# Residue replacements in a nanobody against phosphoglycerate mutase

The target was 2,3-bisphosphoglycerate-dependent phosphoglycerate mutase from Blochmanniella pennsylvanica.

Target sequence: MHITKLVLIRHGESQWNKENRFTGWVDVDLSEKGRSEAQCAGRILKKNGFFFNYGYTSVLKRAIHTLWIILDQLDQAWLPIEKSWRLNERHYGALQGLNKDEAIKEYGYKTIQKWRRSFNVIPPNICGGNNQFIATNDNRYANISTDELPSSESLELTLKRVIPYWNQSIIPHIKKGQTIIIVAHGNSIRAIIKFLNHLNESEIFQINVPTGVPLIYEFDKKANTVQHYYLK

Starting nanobody, numbered sequentially: QLQLVESGGGLVQAGGSLRLSCTASGSTFGMGWFRQGPGKEREFVAYIIVPGGITYYADSVKGRFTISRDNAKNTLYLQMNSLKSEDTAVYYCAANSVESPNKPVWGKGTRVTVSS

Structure prediction before any mutation:
């Protein structure tokens, strides 16, 4: 029986995770603890005999550095890696940088929960409301049409950019029997989990995606999910 | 009702400096400056996300302009140094409110004229 494995990992703790801040598309790096989490994830994967054929990550440094640290532990620094904005964290618009406890005190628990935990609610846009803002400020997004480039996202909108990328770029490797690693973010990984496990809108917010813990998906020859589990 | 009041515009010689201010009447998530020159579309100048203090600048002003905010006074500032004739524009303050998070609020603007 042929089983193909996928490893999903949320990047290690970032400096803004440590500070309890909305991060989104702000390019904050790993904390000291986050780097240690990435090293530990790499050692666990090596101990369990993982060897990857291809890797995916976002264009945000906390995810990229987590993947690099893991691959260094596996002695696979040479691994082909594709970086894509489609695996970026959910864009939190004007909430980005805001301390979550201070936000609740300032704006109320109900308001913050609506923006965080409703599947189709879009947080406040960055002012100006125009995607040109991101394109003019950051070269990594310069070739993305302004119609596609978010200035704030619901989880639903995050899925709408992640899932086509999964289908077009990622699943073909799994169908070839290749072992794949993906290092991404809390909500972009929730999007993939929702898709793979056929979760409804309420179920997806019940999923806890810890930083730096490998989540293993096993697929049959037809790329149907057989099982999934966290690796200790 | 979030209201924004700009001030500090005026006439200045090339190479000179001006400081723009914008006072907000209520809570905001982020605030920014935009400008519209003669015969041009409104363009992004600078933006600050509040709190957190993350700033963004248009390439044309980077290194010359500094955006900042006094949270206690609900006041946004734009320090404009090394001004060029190309900086001549009406400068607009913009902000997002909790009550209308996807409808940015704009000030009436303050005129900056840079003479050579």
């Amino acid at each position: 029986m042929h089983i193909t494995k996928l490893v999903l990992i949320r990047h290690g703790e970032s400096q803004w995770n440590k500070e309890n801040r909305f991060t989104g598309w702000v390019d904050v790096d790993l904390s000291e603890k986050g780097r240690s989490e990435a090293q530990c994830a790499g050692r666990i994967l090596k101990k369990n005999g993982f060897f990857f054929n291809y890797g995916y990550t976002s264009v945000l440094k906390r995810a990229i550095h987590t993947l690099w640290i893991i691959l260094d532990q596996l002695d696979q620094a040479w691994l082909p890696i594709e970086k894509s904005w489609r695996l970026n964290e959910r864009h939190y618009g004007a909430l980005q940088g805001l301390n979550k406890d201070e936000a609740i005190k300032e704006y109320g628990y109900k308001t913050i929960q609506k923006w965080r935990r409703s599947f189709n609610v879009i947080p406040p846009n960055i002012c100006g409301g125009n995607n040109q803002f991101i394109a003019t400020n950051d070269n990594r997004y310069a070739n993305i049409s302004t119609d596609e480039l978010p200035s704030s996202e619901s989880l639903e909108l995050t899925l709408k950019r992640v899932i086509p990328y999964w289908n077009q770029s990622i699943i073909p490797h799994i169908k070839k029997g290749q072992t794949i690693i993906i290092v991404a973010h809390g909500n972009s990984i929730r999007a993939i989990i929702k898709f793979l496990n056929h979760l409804n809108e309420s179920e997806i917010f019940q999923i806890n995606v810890p930083t730096g813990v490998p989540l293993i998906y096993e697929f049959d020859k037809k790329a149907n999910t057989v099982q999934h589990y966290y690796l200790k | 009702q979030l209201q924004l009041v700009e001030s500090g515009g005026g006439l200045v010689q090339a190479g000179g400096s001006l400081r723009l201010s914008c006072t907000a009447s209520g809570s905001t998530f982020g605030m920014g400056w935009f400008r519209q020159g003669p015969g041009k579309e409104r363009e992004f100048v600078a933006y600050i996300i509040v709190p957190g203090g993350i700033t963004y600048y248009a390439d044309s002003v980077k290194g010359r302009f500094t955006i900042s905010r006094d949270n206690a006074k609900n006041t946004l500032y734009l320090q404009m140094n090394s001004l060029k004739s190309e900086d001549t524009a009406v400068y607009y303050c913009a902000a997002n409110s909790v009550e209308s998070p996807n409808k940015p609020v704009w000030g009436k603007g303050t005129r900056v004229t840079v003479s050579s």

All structures and effects below were computed, not measured.

## Step 1: P101→L

P101→L seemed to diminish predicted affinity. Binder P101 had rested against target P124 and formed a backbone hydrogen bond with target N125. The rigid proline may have supported that pairing, but the variant could not be placed reliably. The starting design remained the parent sequence.

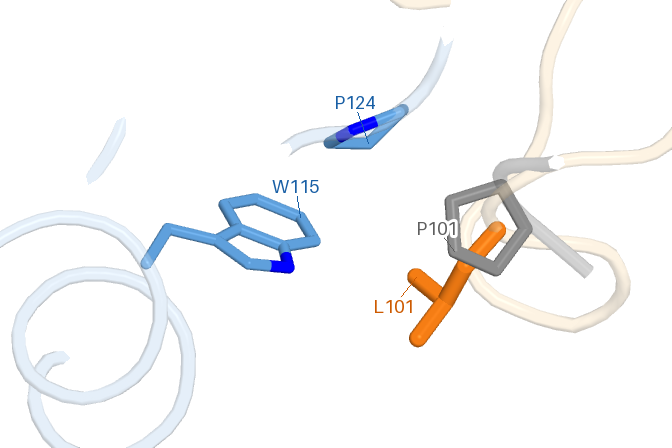
P101→L near target W115 and P124, with the old side chain gray, the new one orange and target residues blue. In every panel, a dashed line is a polar contact in that particular model; the text counts only contacts that most of the models share.

## Step 2: N96→L

The prediction was that N96→L weakened binding. Binder N96 had hydrogen-bonded to the backbone of target N125 and C127, which a leucine side chain cannot do. No dependable pose emerged to confirm this explanation, and the replacement was dropped.

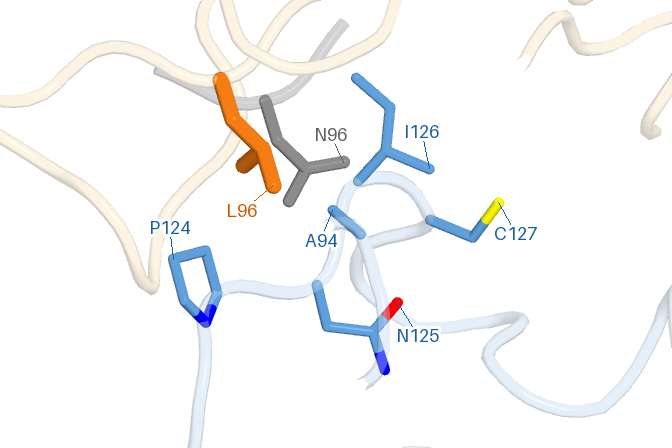
N96→L near target N125, I126 and C127.

## Step 3: F29→I/Y56→H

The net prediction for F29→I/Y56→H was unaffected binding. The smaller binder I29 retained target Y107, W115 and P124 but no longer reached A94 and L95. Binder position 56 moved from target F133 to V26, while binder F34 and R42 picked up F133, perhaps compensating. Neither replacement was kept.

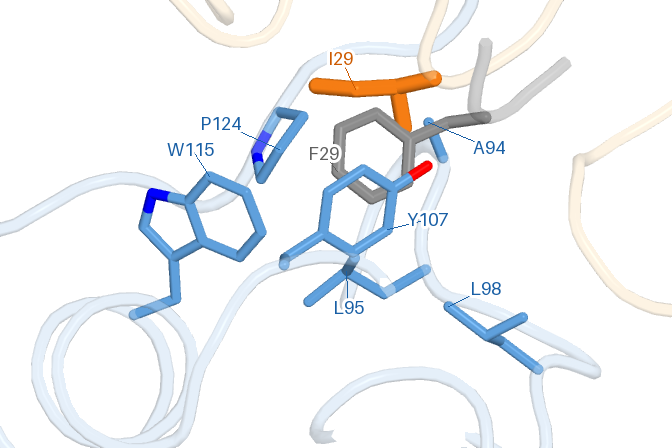
F29→I among target A94, L95, Y107, W115 and P124.

## Step 4: I54→R/N96→L

Here I54→R/N96→L kept modelled binding steady. Binder I54 had lain against target W16 and V26, whereas arginine only grazed W16 and G97. Binder L96 still touched target C127, without the asparagine's hydrogen bonds. The contacts did not establish why leucine was tolerated this time, and the pair was set aside.

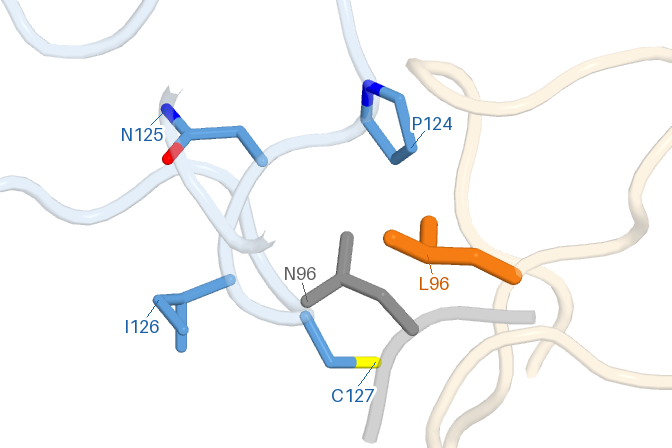
N96→L beside target P124, N125, I126 and C127.

## Step 5: I54→R

For I54→R alone, the computed effect on binding was neutral. In a shifted pose, the arginine traded nonpolar contact with target W16 and V26 for hydrogen bonds to the backbone of target A94 and Q96. Hydrogen bonds lost at binder T28 and Y47 may have offset these. The parent sequence stood.

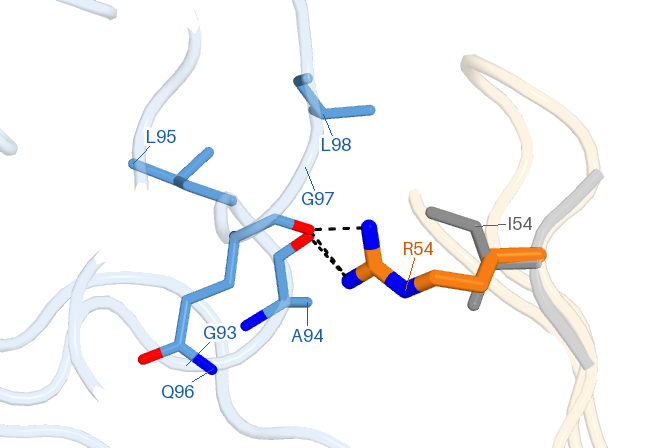
I54→R near target A94 and Q96, with the old binder laid onto the new pose.

## Step 6: Y47→V/N102→H

Y47→V/N102→H appeared to enhance predicted affinity. Binder V47 kept target I126 and exchanged C127 for F133. Binder N102 had engaged only target N125, while histidine, still bonded to N125, also lay against target I122 and hydrogen-bonded to its backbone. Their contributions could not be separated, and both entered the parent sequence.

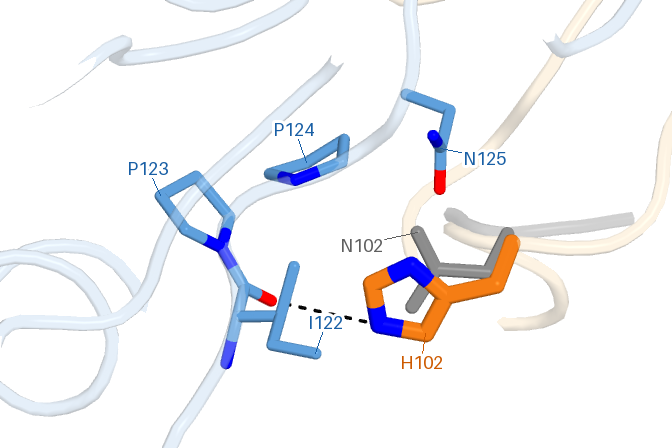
N102→H beside target I122 and N125.

## Step 7: G32→W/I49→F

G32→W/I49→F was predicted to weaken binding greatly. Binder W32 pressed against target I126 and C127, where glycine had made only faint contact with C127, and binder position 49 left target A94 and I126 for Q96. The pose shifted and binder P101 lost its bond to target N125, suggesting excess bulk. Both were discarded.

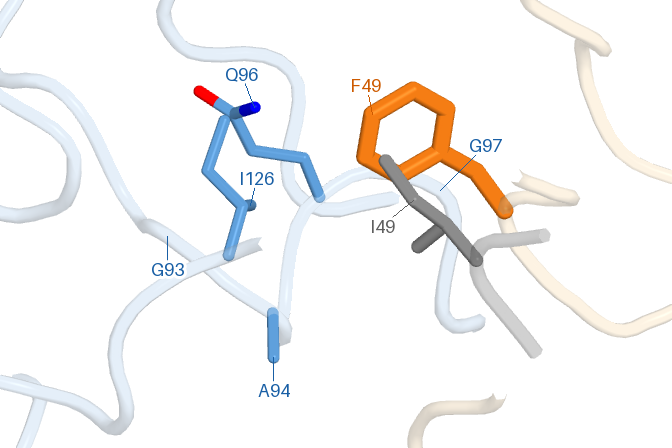
I49→F near target A94, Q96 and I126.

## Step 8: V47→Y/P51→A

The overall prediction for V47→Y/P51→A was greatly improved binding. The restored binder Y47 regained target C127. Binder P51 had touched target L98, but in a shifted pose alanine settled against target E106 and Y107, with a backbone hydrogen bond to Y107. Alanine is smaller and has the backbone NH that proline lacks, either of which might have allowed this fit. The backbone of binder F29 also bonded to target Y107. Both replacements were carried forward.

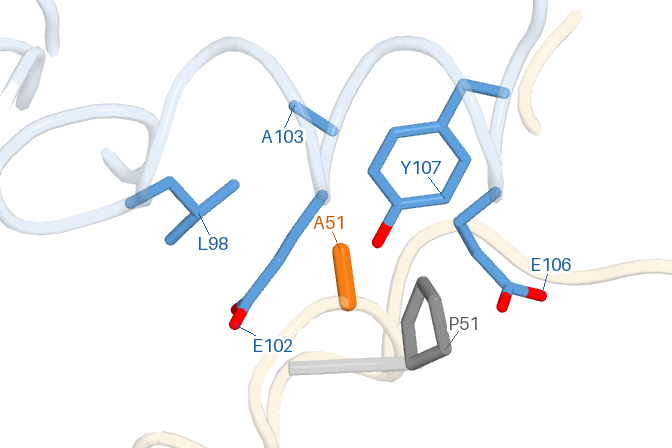
P51→A near target L98, E106 and Y107, with the old binder laid onto the new pose.

## Step 9: H102→N

Here H102→N left computed binding steady. Asparagine gave up the ring's contact with target I122 and P124 but bonded to the backbone of target I122, P123 and N125. Although not kept, this variant differed from the start only by P51→A, implicating that replacement as the main source of the gain so far.

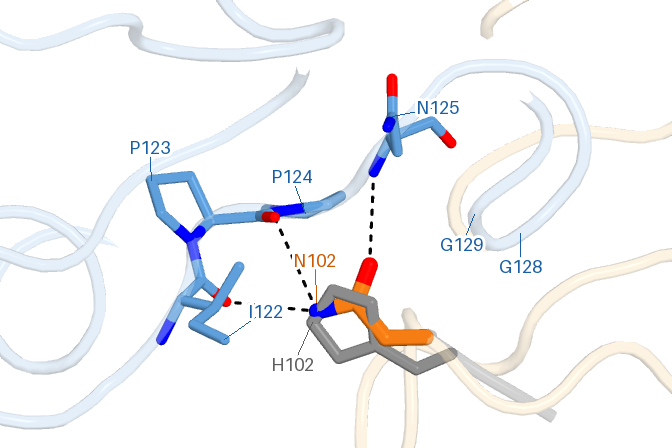
H102→N beside target I122, P123, P124 and N125.

## Step 10: A95→W

For A95→W, the modelled effect on binding was neutral. Binder A95 had only brushed target C127, and tryptophan found no stable partner, so its larger surface apparently added little. Alanine was retained.

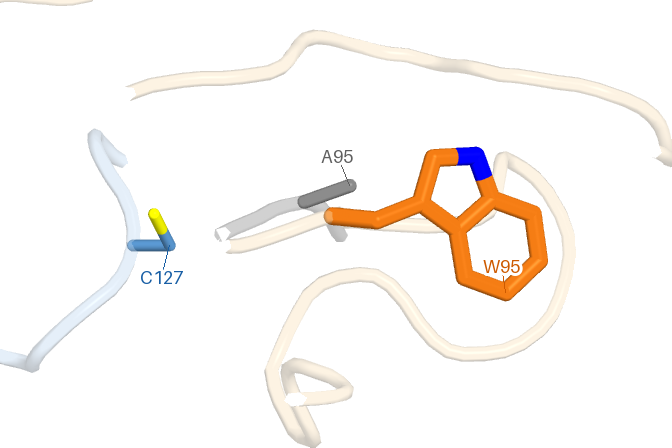
A95→W near target C127.

## Step 11: Y47→V/A95→F

Y47→V/A95→F seemed to reduce predicted affinity. Binder position 47 left target I126 and C127 for F133, while binder F95 stayed marginal to C127. The pose shifted, breaking the bond between binder F29 and target Y107. Since tryptophan had been tolerated at binder position 95, losing the tyrosine was the likelier cause, though unproven. The pair was rejected.

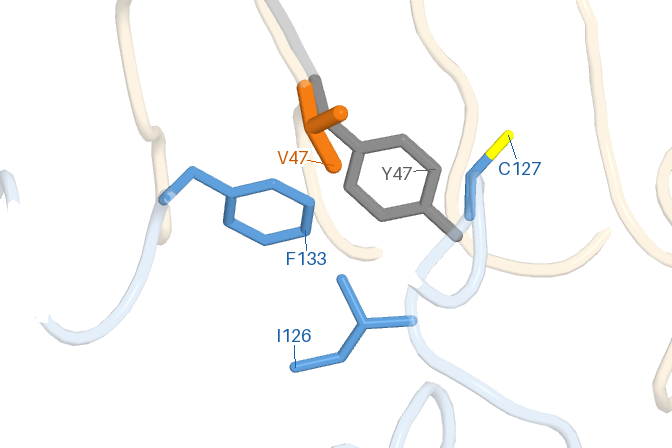
Y47→V near target I126, C127 and F133, with the old binder laid onto the new pose.

## Step 12: V50→F/A51→M

The prediction was that V50→F/A51→M weakened binding severely. Both binder positions lost target E106, and position 51 also lost target Y107. In the altered pose, phenylalanine skimmed target Q96 and methionine met target L98. The larger side chains probably could not fit against the target helix, and neither was kept.

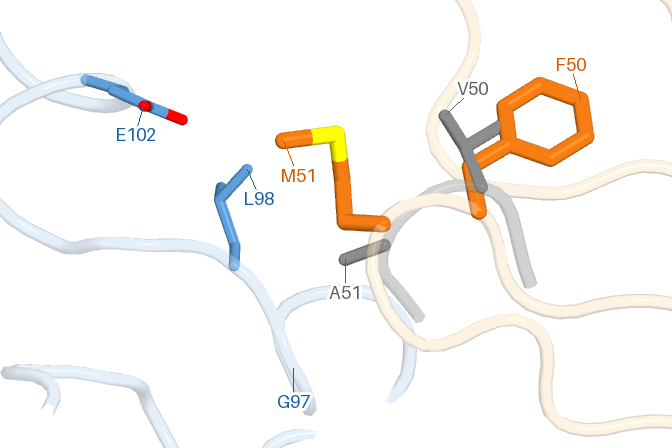
V50→F/A51→M near target G97, L98 and E102, with the old binder laid onto the new pose.

## Step 13: P104→L

The net prediction for P104→L was improved binding. Proline had sat against target G128, whereas leucine reached C127, plausibly covering that nonpolar side chain better. Binder F44 also gained target C127, and binder F34 gained target F133. The replacement joined the parent sequence.

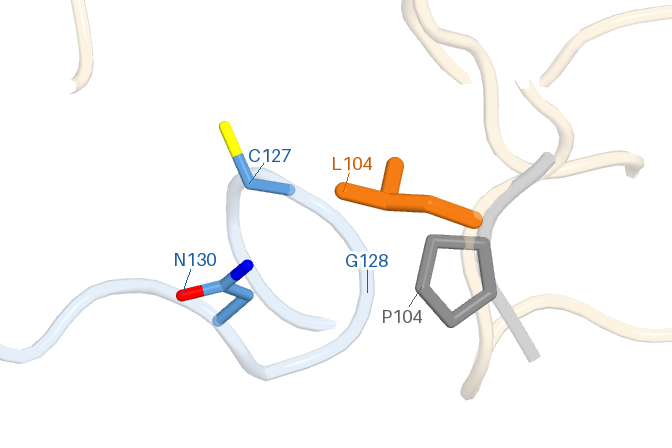
P104→L beside target C127, G128 and N130.

## Step 14: T28→L

Here T28→L held predicted binding steady. Both side chains made only glancing contact with target Y107, so the added hydrophobic surface presumably went unused. Threonine stayed.

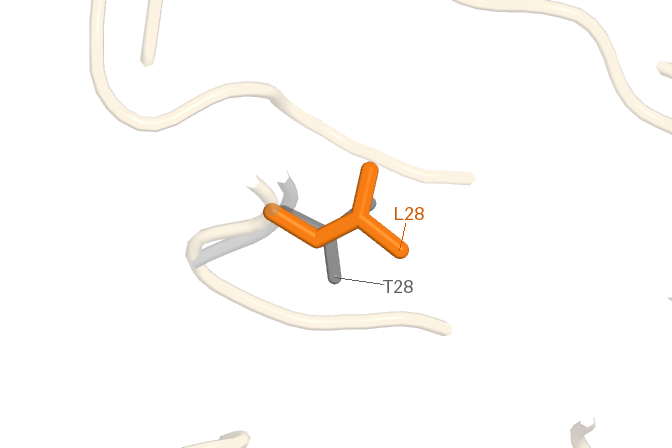
T28→L, with no target residue close enough to be drawn.

## Step 15: I54→Y/H102→M

For I54→Y/H102→M, the computed effect on binding was unfavorable. Binder Y54 kept target L98 and added hydrogen bonds to target R21 and the G97 backbone. Binder M102 touched target I122 but lacked histidine's bond to its backbone. That loss may have outweighed the gains, although neither replacement was tested alone. Both were dropped.

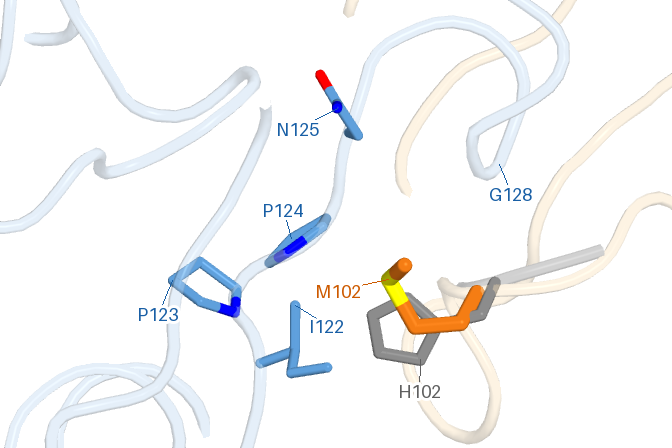
H102→M beside target I122, P123 and N125.

## Step 16: H102→N

H102→N, now alongside binder L104, appeared to diminish predicted affinity. Asparagine again bonded to the backbone of target I122, P123 and N125 while forfeiting nonpolar contact with I122. A similar exchange had been neutral in step 9, and the contacts did not explain the difference. Histidine was retained.

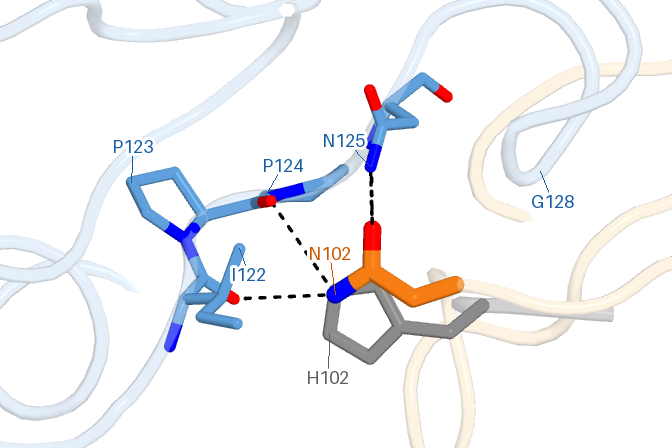
H102→N near target I122, P123, N125 and G128.

## Step 17: F29→L/P101→V

F29→L/P101→V was predicted to weaken binding. In a shifted pose, binder L29 lost target A94, L95 and W115, along with the backbone bond to Y107. Binder V101 kept target P124 and gained a backbone bond to N125. The missing aromatic ring was a possible cause, though isoleucine had been tolerated in the step 3 pair. Neither replacement was adopted.

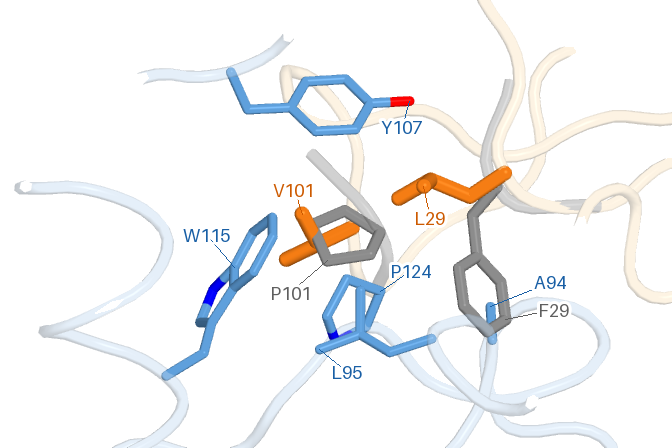
F29→L/P101→V among target Y107, W115 and P124, with the old binder laid onto the new pose.

## Step 18: I54→S

The overall prediction for I54→S was unaffected binding. Isoleucine had contacted target G97 and L98, while serine made no lasting contact, suggesting that this binder position contributed little. The parent sequence was unchanged.

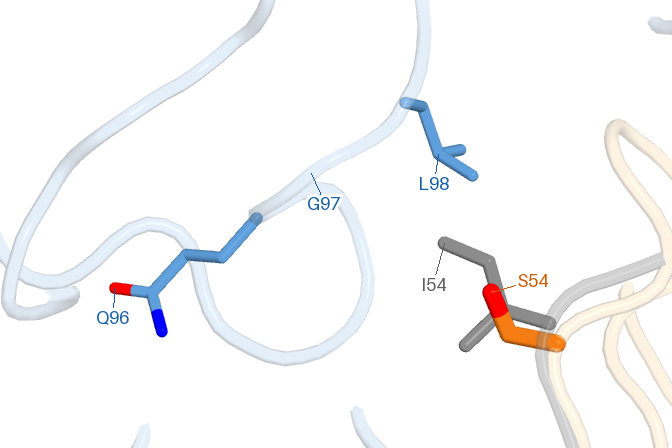
I54→S near target Q96, G97 and L98.

## Step 19: P101→L/K103→L

Here P101→L/K103→L sharply lowered modelled binding. Binder L101 kept target P124 and added W115, and binder position 103 remained at the fringe of target G128. However, binder N96 lost its hold on target N125 and G128. As in step 1, removing the proline may have disturbed the binder loop, but a cost from losing the lysine could not be excluded. Both were rejected.

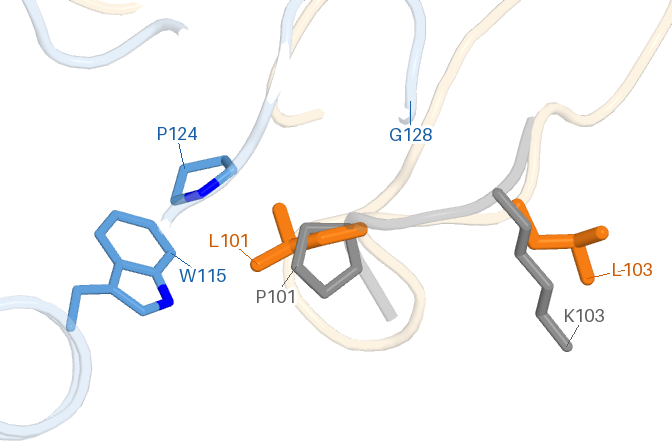
P101→L/K103→L near target W115, P124 and G128.

## Final design: P51→A/N102→H/P104→L

The best design was the parent sequence from step 13. It had a confidently modelled interface and was predicted to bind far better than the start.

Final sequence: QLQLVESGGGLVQAGGSLRLSCTASGSTFGMGWFRQGPGKEREFVAYIIVAGGITYYADSVKGRFTISRDNAKNTLYLQMNSLKSEDTAVYYCAANSVESPHKLVWGKGTRVTVSS

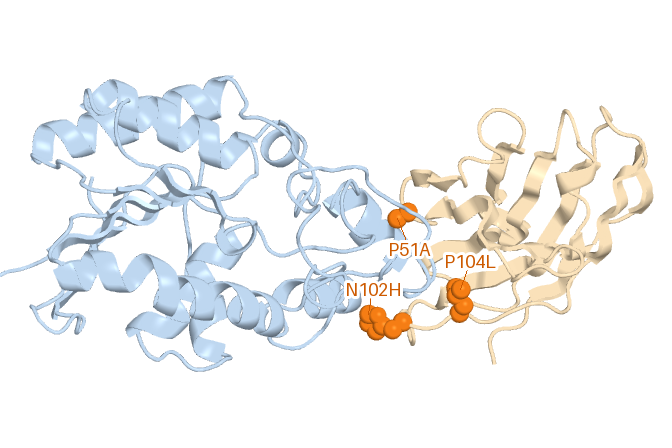
The final complex, with the target pale blue, the binder pale orange and side chains that differ from the start as orange spheres.

The predictions favored compact residues at binder positions 50 and 51, valine and especially alanine, against target helix residues E106 and Y107. They also favored retaining aromatic binder F29 among target A94, L95, Y107, W115 and P124.

Along the target loop from I122 to F133, the preferred binder placed aromatic F34, F44 and Y47 and aliphatic L104 around target C127. Binder N96 and H102 supplied hydrogen bonds to the target backbone, and rigid binder P101 lay against target P124.

Binder positions 28, 54 and 95 tolerated single replacements without benefit. The predictions disfavored paired bulky replacements at binder positions 32 and 49 or 50 and 51, and every variant lacking P101. Additional hydrogen bonds alone did not reliably improve predicted binding.